# Reshaping a nanobody against a fish pyrin domain protein

The target is a pyrin domain-containing protein from Pomacentridae, possibly just one domain of it, and the binder is a nanobody. No experimental measurements are involved: structures and binding effects alike are computational predictions.

Target sequence: MTTPKEILLRTLEELGKEEFDKFKWYLNQEGVLEDFKSIPKSRLEDANRVNTVDQMVQINGTTNAIKVTEKVLMKMNKIELVRKISRTIKECTGK

Starting nanobody: QVQLVESGGGLVQPGRSLRLSCAASGYTLSDSLVAWYRQAPGKQRELVASIFTLGHTVYADSVKGRFTISRDNGKNTVYLQMNSLKPEDTAVYYCNVIDNDYWGQGTQVTVSS

Backbone model:
Amino acid sequence: MTTPKEILLRTLEELGKEEFDKFKWYLNQEGVLEDFKSIPKSRLEDANRVNTVDQMVQINGTTNAIKVTEKVLMKMNKIELVRKISRTIKECTGK
Amino acid sequence: QVQLVESGGGLVQPGRSLRLSCAASGYTLSDSLVAWYRQAPGKQRELVASIFTLGHTVYADSVKGRFTISRDNGKNTVYLQMNSLKPEDTAVYYCNVIDNDYWGQGTQVTVSS
């Protein structure tokens, strides 16, 4: 059974270094995450993908971490990755 | 056969409002990731707003606070409420089901004195 954290991790692993750094930058942007809690820069600097997933879930909870990820990827115009995470979430919640 | 039909476009004066509709046939929108895109002449198509299956939304910075995307599952329709329209909003607006990459044919919005 694939967990939500594993889905999020696989999603972030699809990002190259520059894209992942930009993803983390968005997680700190209050204006982008207005409906969700932004993540302080101190928790994100030097965070790898595993640490970042843990921070998203710790700060916002599992469901909101998924929403935040989809929102940020959409802002980054990563449409194929948005499709992939949306499909994967649907498949896992049907179990 | 899937069809997306946009409606509600037109010519309006700056500062006015329009509501665009995207109605689907042959496809159920309630569990879909739906977006509105727009394209002005000579420009690239750009995201305006999207609504995700879990209900959260994304807006382009240029429309945030003025536009609202919403979904009415009972009518199998997604809306874009466009308030405080500016000449810069002039474009063809397209509905897109991101999941399957379905597109409507677009509806023209013109904001002009």

Numbering is sequential along each chain. The nanobody sits against a largely helical, lysine-rich surface. Its CDR2 lays F52 on the target's E70, M74 and V82, L54 and H56 on K67, and V58 on K71, M74 and K75. From CDR3, I98 touches target M74, while D99 and D101 form salt bridges with K90 and R83. The framework adds L47 against M74, and pairs D61 and K64 with the target's K75 and E34.

Each candidate is built on the best design so far, the template, and compared with it.

## 1. D31Y + L54D

With D31Y + L54D, predicted binding deteriorates sharply. In CDR1, position 31 loses its backbone hydrogen bond to target K90. In CDR2, D54 replaces packing on target K67 with a salt bridge, while binder H56 loses its hydrogen bonds to K67 and E70. A disturbed CDR2 may be responsible, but the two changes cannot be separated.

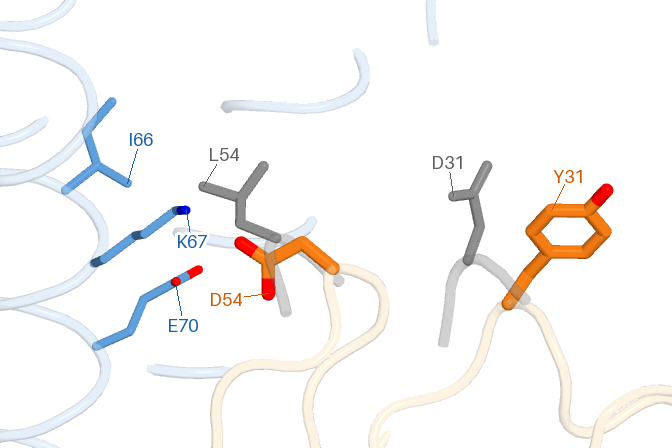
L54D + D31Y near target I66, K67 and E70, with old side chains gray, new ones orange and target residues blue. The close-ups each come from a single predicted structure, whose polar contacts are dashed; the text follows the consensus of the predictions, so the two can differ.

## 2. F52Y

Should the binder carry F52Y, its predicted affinity falls steeply. The phenylalanine rests on target E70, M74 and V82; with tyrosine, the complex cannot be modelled reliably. The added hydroxyl may be hard to accommodate in this partly nonpolar spot.

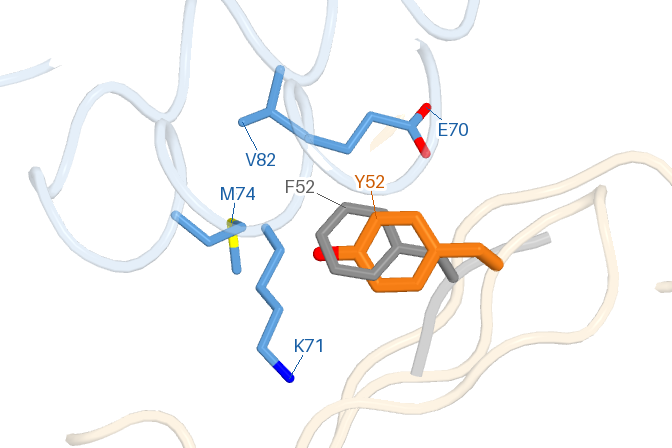
F52Y beside target E70, K71, M74 and V82.

## 3. F52Y + D101E

With F52Y + D101E installed, the nanobody is predicted to be a far inferior binder. The placement is again uncertain, so I cannot say whether glutamate keeps D101's salt bridge to target R83. F52Y alone suffices for a loss like this, and the longer acid does not rescue it.

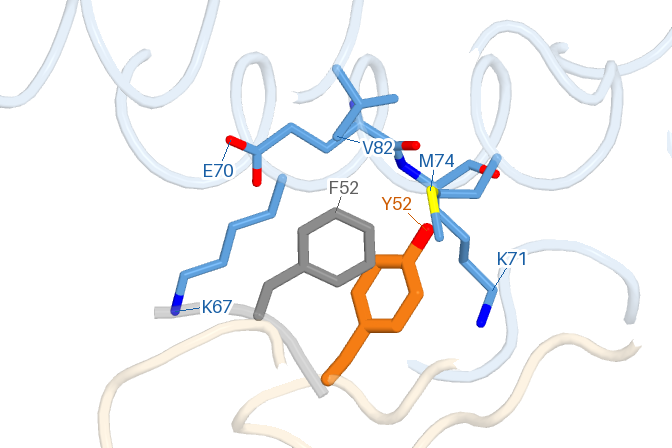
F52Y among target K67, E70, K71, M74 and V82.

## 4. I98V

For I98V, computed binding is essentially unchanged. The shorter CDR3 side chain leaves target M74 but keeps its backbone hydrogen bond to R83, and binder H56 picks up target F36. The isoleucine's extra reach seems dispensable, though the template retains it.

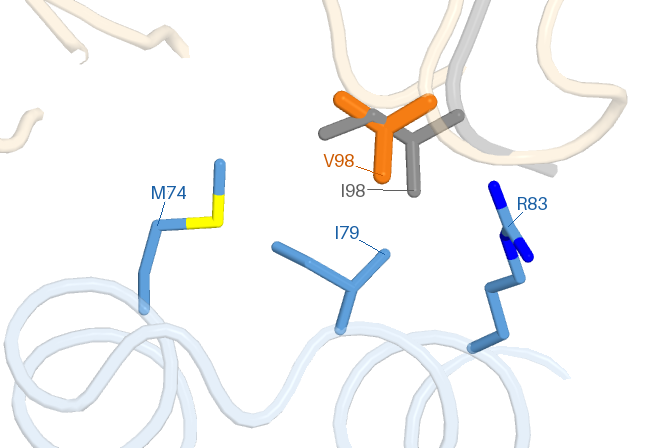
I98V near target M74, I79 and R83.

## 5. V58Q

If the binder takes V58Q, its expected affinity drops. Glutamine still lies on target K71 and M74 and hydrogen-bonds to the K71 backbone. However, it gives up valine's packing on K75, and binder Y59 loses its backbone bond to that lysine. A flexible polar chain may be a poor cover for methionine and the hydrocarbon stems of lysines.

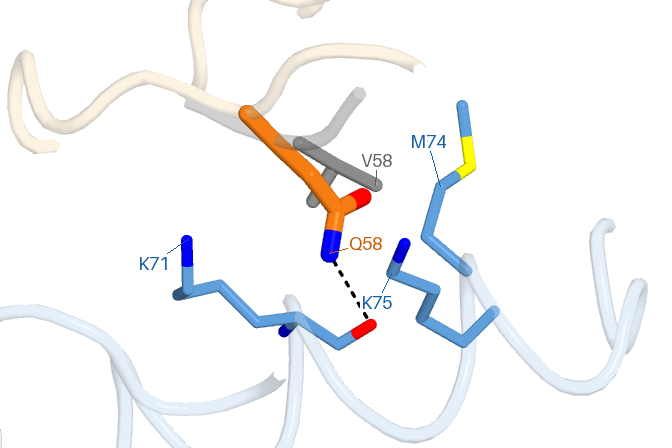
V58Q facing target K71, M74 and K75.

## 6. D99Y

D99Y makes an inferior binder in the prediction. Tyrosine leans on target S86, but the aspartate's salt bridge to K90 is gone. Ring packing apparently does not repay the lost charge pair.

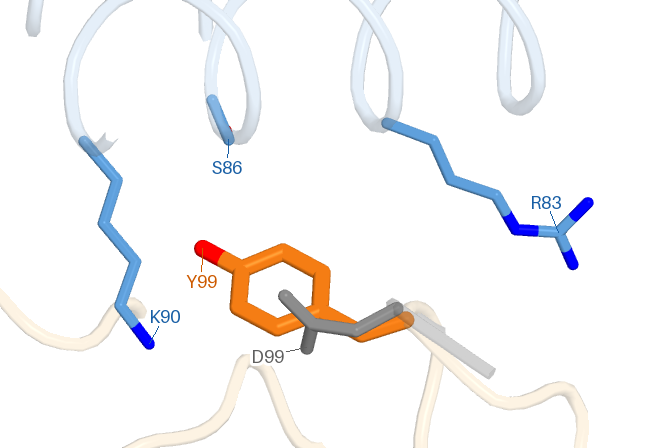
D99Y with target R83, S86 and K90.

## 7. F52V + D101N

Under F52V + D101N, modelled binding deteriorates badly. Valine still meets target E70 and M74 but falls short of V82, and asparagine loses the salt bridge to R83. Binder T53 now bonds to target E70, while H56 loses its hydrogen bonds. I suspect the missing ring unsettles CDR2, although this pair alone cannot assign the cause.

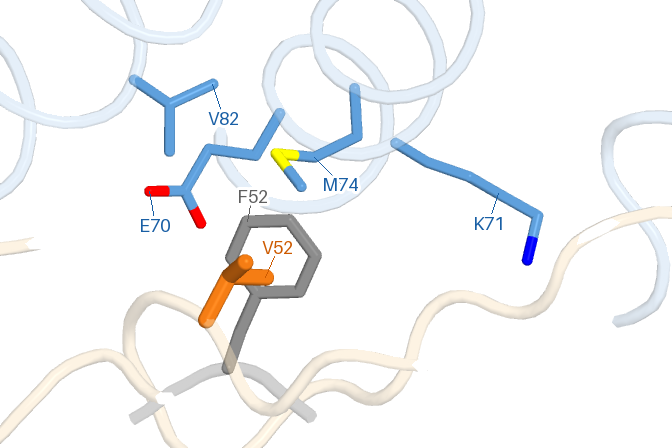
F52V against target E70, K71, M74 and V82.

## 8. D99E

Should the binder carry D99E, its predicted affinity holds about steady. Glutamate preserves the salt bridge to target K90, and shows hydrogen bonds to S86 and, through the backbone, R87. Set beside D99Y, this suggests that charge matters more here than length. The template keeps aspartate.

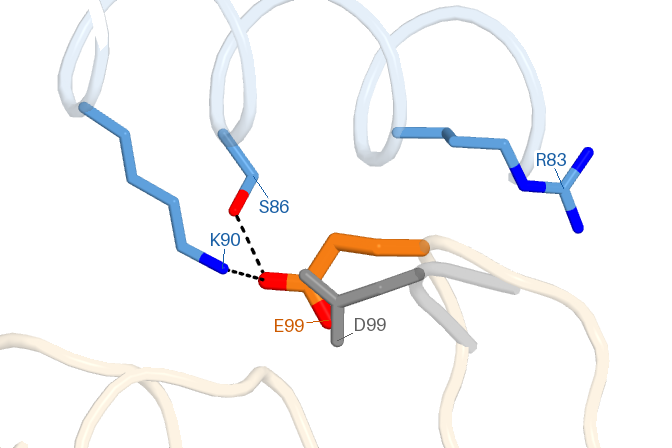
D99E alongside target R83, S86 and K90.

## 9. A35I

With A35I in CDR1, the nanobody is expected to bind less well. Alanine makes no lasting contact, whereas isoleucine reaches target M74. Meanwhile binder I98 comes off M74, and T57 loses its backbone hydrogen bond to target K71. The bulk probably crowds an already occupied space.

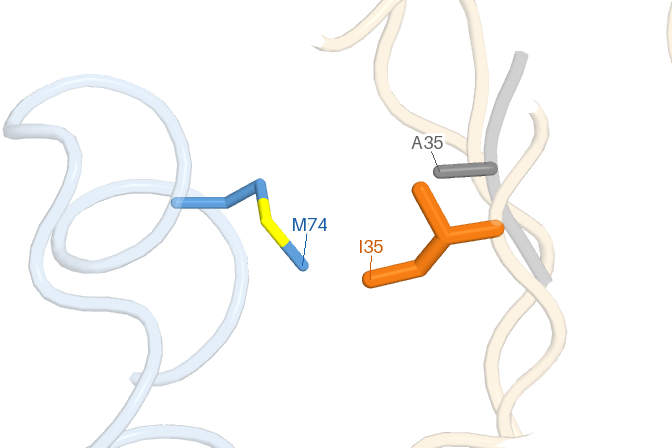
A35I next to target M74.

## 10. D31R

For D31R, predicted binding stays about level, and the change is not kept. The hydrogen bond to target K90 survives, and binder L33 gains contact with M74. That bond uses the binder's backbone, which may be why a charge reversal is tolerated.

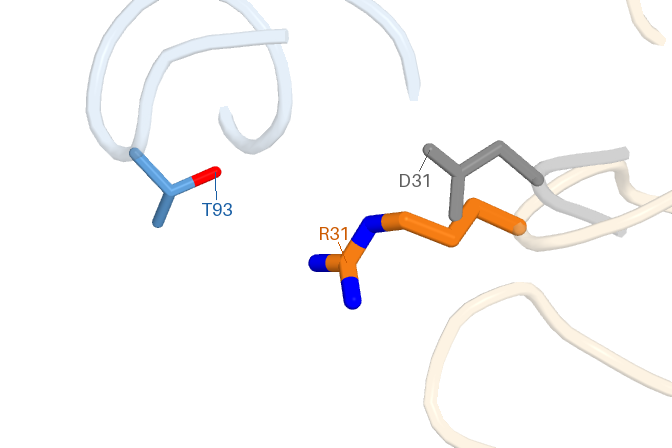
D31R shown with target T93.

## 11. D101N

Given D101N alone, computed affinity hardly moves, and the template stands. The neutral amide scarcely reaches target R83, so that salt bridge looks expendable. This points to F52V as the main liability in candidate 7.

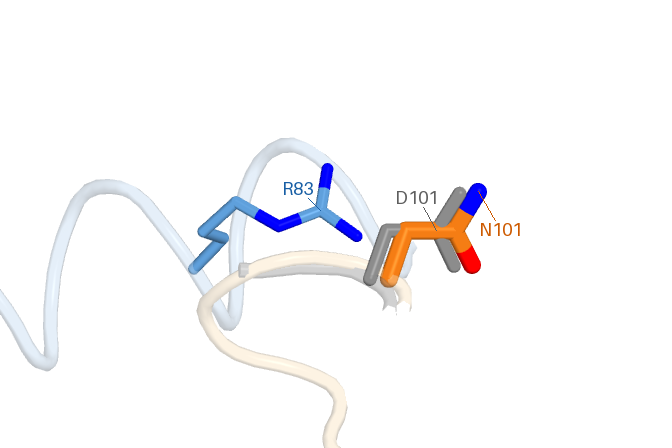
D101N near target R83.

## 12. V58E

With V58E installed, the model gives a weaker binder. Glutamate keeps valine's packing partners and adds salt bridges to target K71 and K75, while binder Y59 loses its bond to K75 and I98 leaves M74. As with glutamine, shielding a polar group from water here may cost more than it returns.

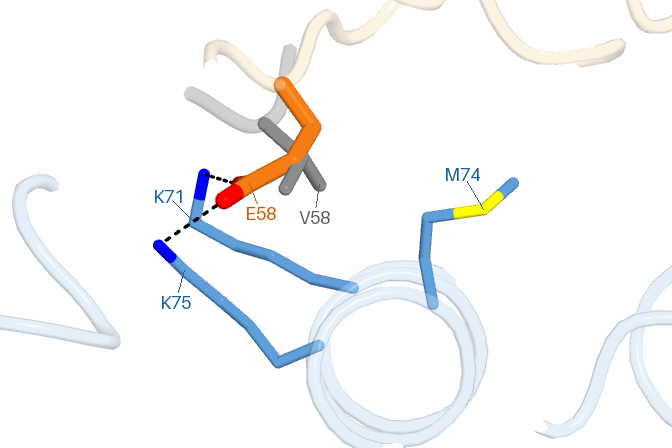
V58E among target K71, M74 and K75.

## 13. V58Y

For V58Y, predicted binding improves, and this becomes the template. The ring lies on target M74 and K75, releasing K71. In CDR1, Y27 gains a hydrogen bond to target K90, and L33 settles on M74 and S86. Binder Y59 loses its bond just as it does with glutamine and glutamate, so that loss cannot decide the outcome. More likely, a broad ring suits this nonpolar patch.

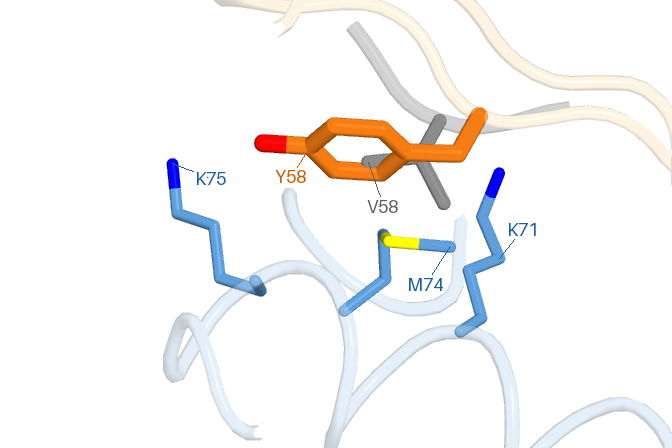
V58Y beside target K71, M74 and K75.

## 14. F52Y

Should the new template carry F52Y, its expected affinity falls heavily. Tyrosine touches target E70 and M74, as phenylalanine does here, but binder Y27, L33 and T53 lose their respective contacts with K90, M74 and S86. The hydroxyl may be nudging the surrounding loops out of place.

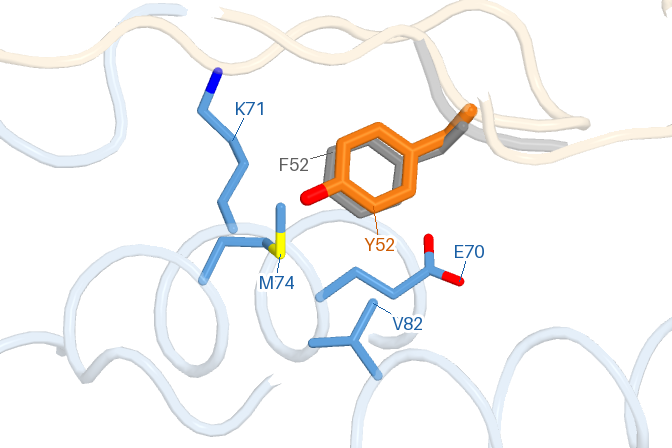
F52Y with target E70, K71, M74 and V82.

## 15. L33P + S50P

With L33P + S50P, the nanobody is a poorer predicted binder. P33 keeps target S86 but leaves M74, and in CDR2, P50 packs on that methionine, which serine only grazes. Binder Y58 gains contacts, but Y27, T53 and T57 lose hydrogen bonds to the target. Proline restricts the backbone and removes its amide hydrogen, so either change could distort the fit.

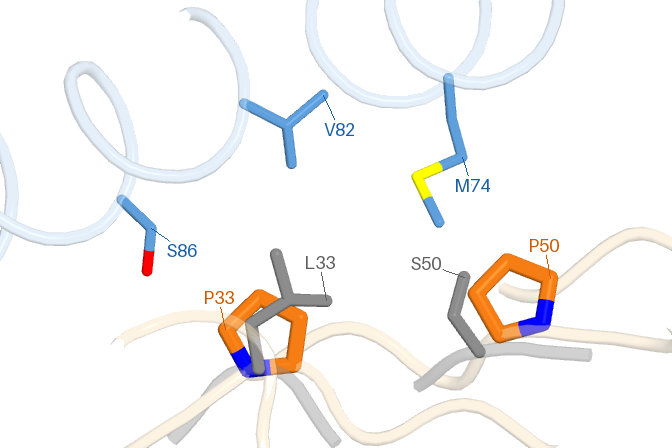
L33P + S50P near target M74, V82 and S86.

## 16. T53A + N100D

For T53A + N100D, computed binding improves, and both changes enter the template. Alanine surrenders threonine's hydrogen bond to target S86. In CDR3, an asparagine that only brushes target R87 and K90 becomes an aspartate paired with R87, and binder S32 gains a hydrogen bond to K90. The new charge suits this basic stretch, but neither change is tested alone.

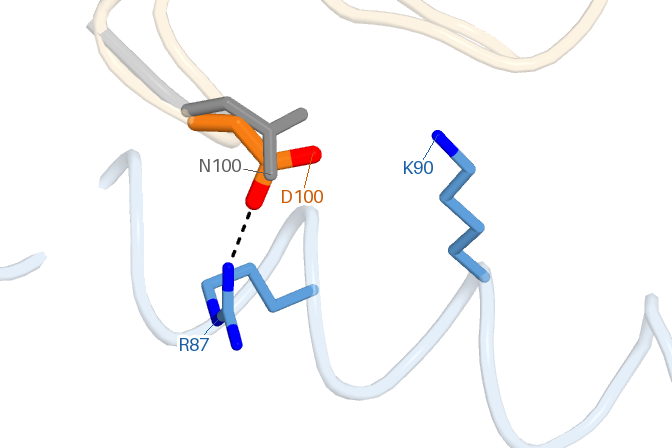
N100D facing target R87 and K90.

## 17. L33T

If the binder takes L33T, its predicted affinity rises, and the change is kept. Leucine packs on target M74 and S86; threonine instead hydrogen-bonds to S86. It plausibly supplies the polar partner that this serine loses with T53A.

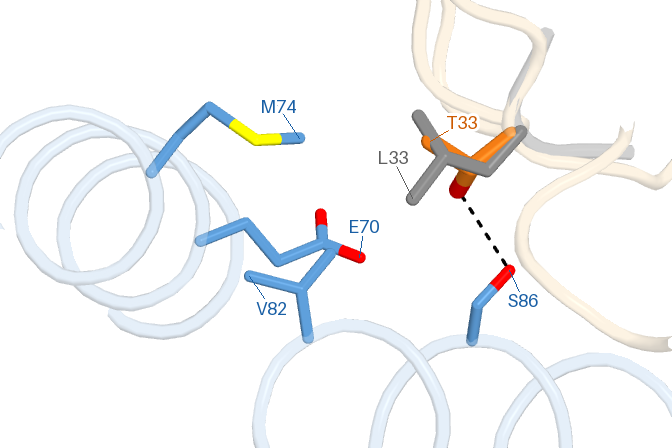
L33T among target E70, M74, V82 and S86.

## The resulting design

The best design carries L33T + T53A + V58Y + N100D. It is predicted to bind far better than the starting nanobody, with a confidently modelled interface.

Final nanobody: QVQLVESGGGLVQPGRSLRLSCAASGYTLSDSTVAWYRQAPGKQRELVASIFALGHTYYADSVKGRFTISRDNGKNTVYLQMNSLKPEDTAVYYCNVIDDDYWGQGTQVTVSS

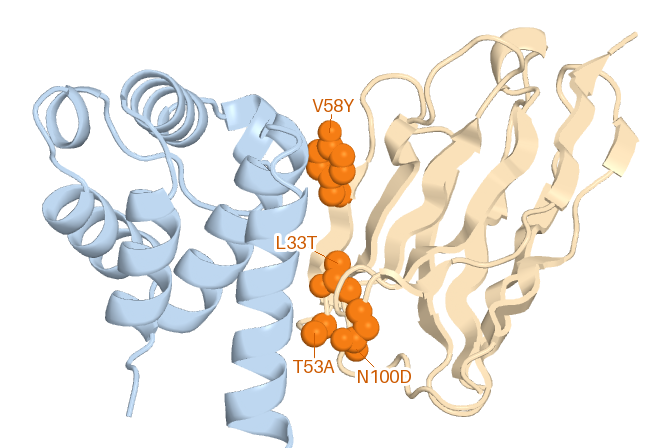
The whole final complex, with the target pale blue, the binder pale orange and the side chains that differ from the start as orange spheres.

## What this target wants

Around the target's M74, the predictions favor well-fitted rings: phenylalanine at binder position 52, reaching E70 and V82, and tyrosine at 58, lying along K75. Binder L47 and I98 complete this patch, though valine serves at 98. L54 and H56 hold target K67 throughout the accepted designs.

Along the target's stretch from R83 to K90, the predictions favor acids and small hydrogen-bonding groups. Binder position 99 takes aspartate or glutamate for K90, and threonine at 33 suits S86. Aspartate at 100 pairs with R87, with its benefit seen only alongside A53. The charges at binder positions 31 and 101 appear to matter little.

The predictions discourage tyrosine, and probably valine, at binder position 52, glutamine or glutamate at 58, tyrosine at 99 and isoleucine at 35. The pairs D31Y + L54D and L33P + S50P are also disfavored. Even on so basic a surface, an added salt bridge does not guarantee better predicted binding.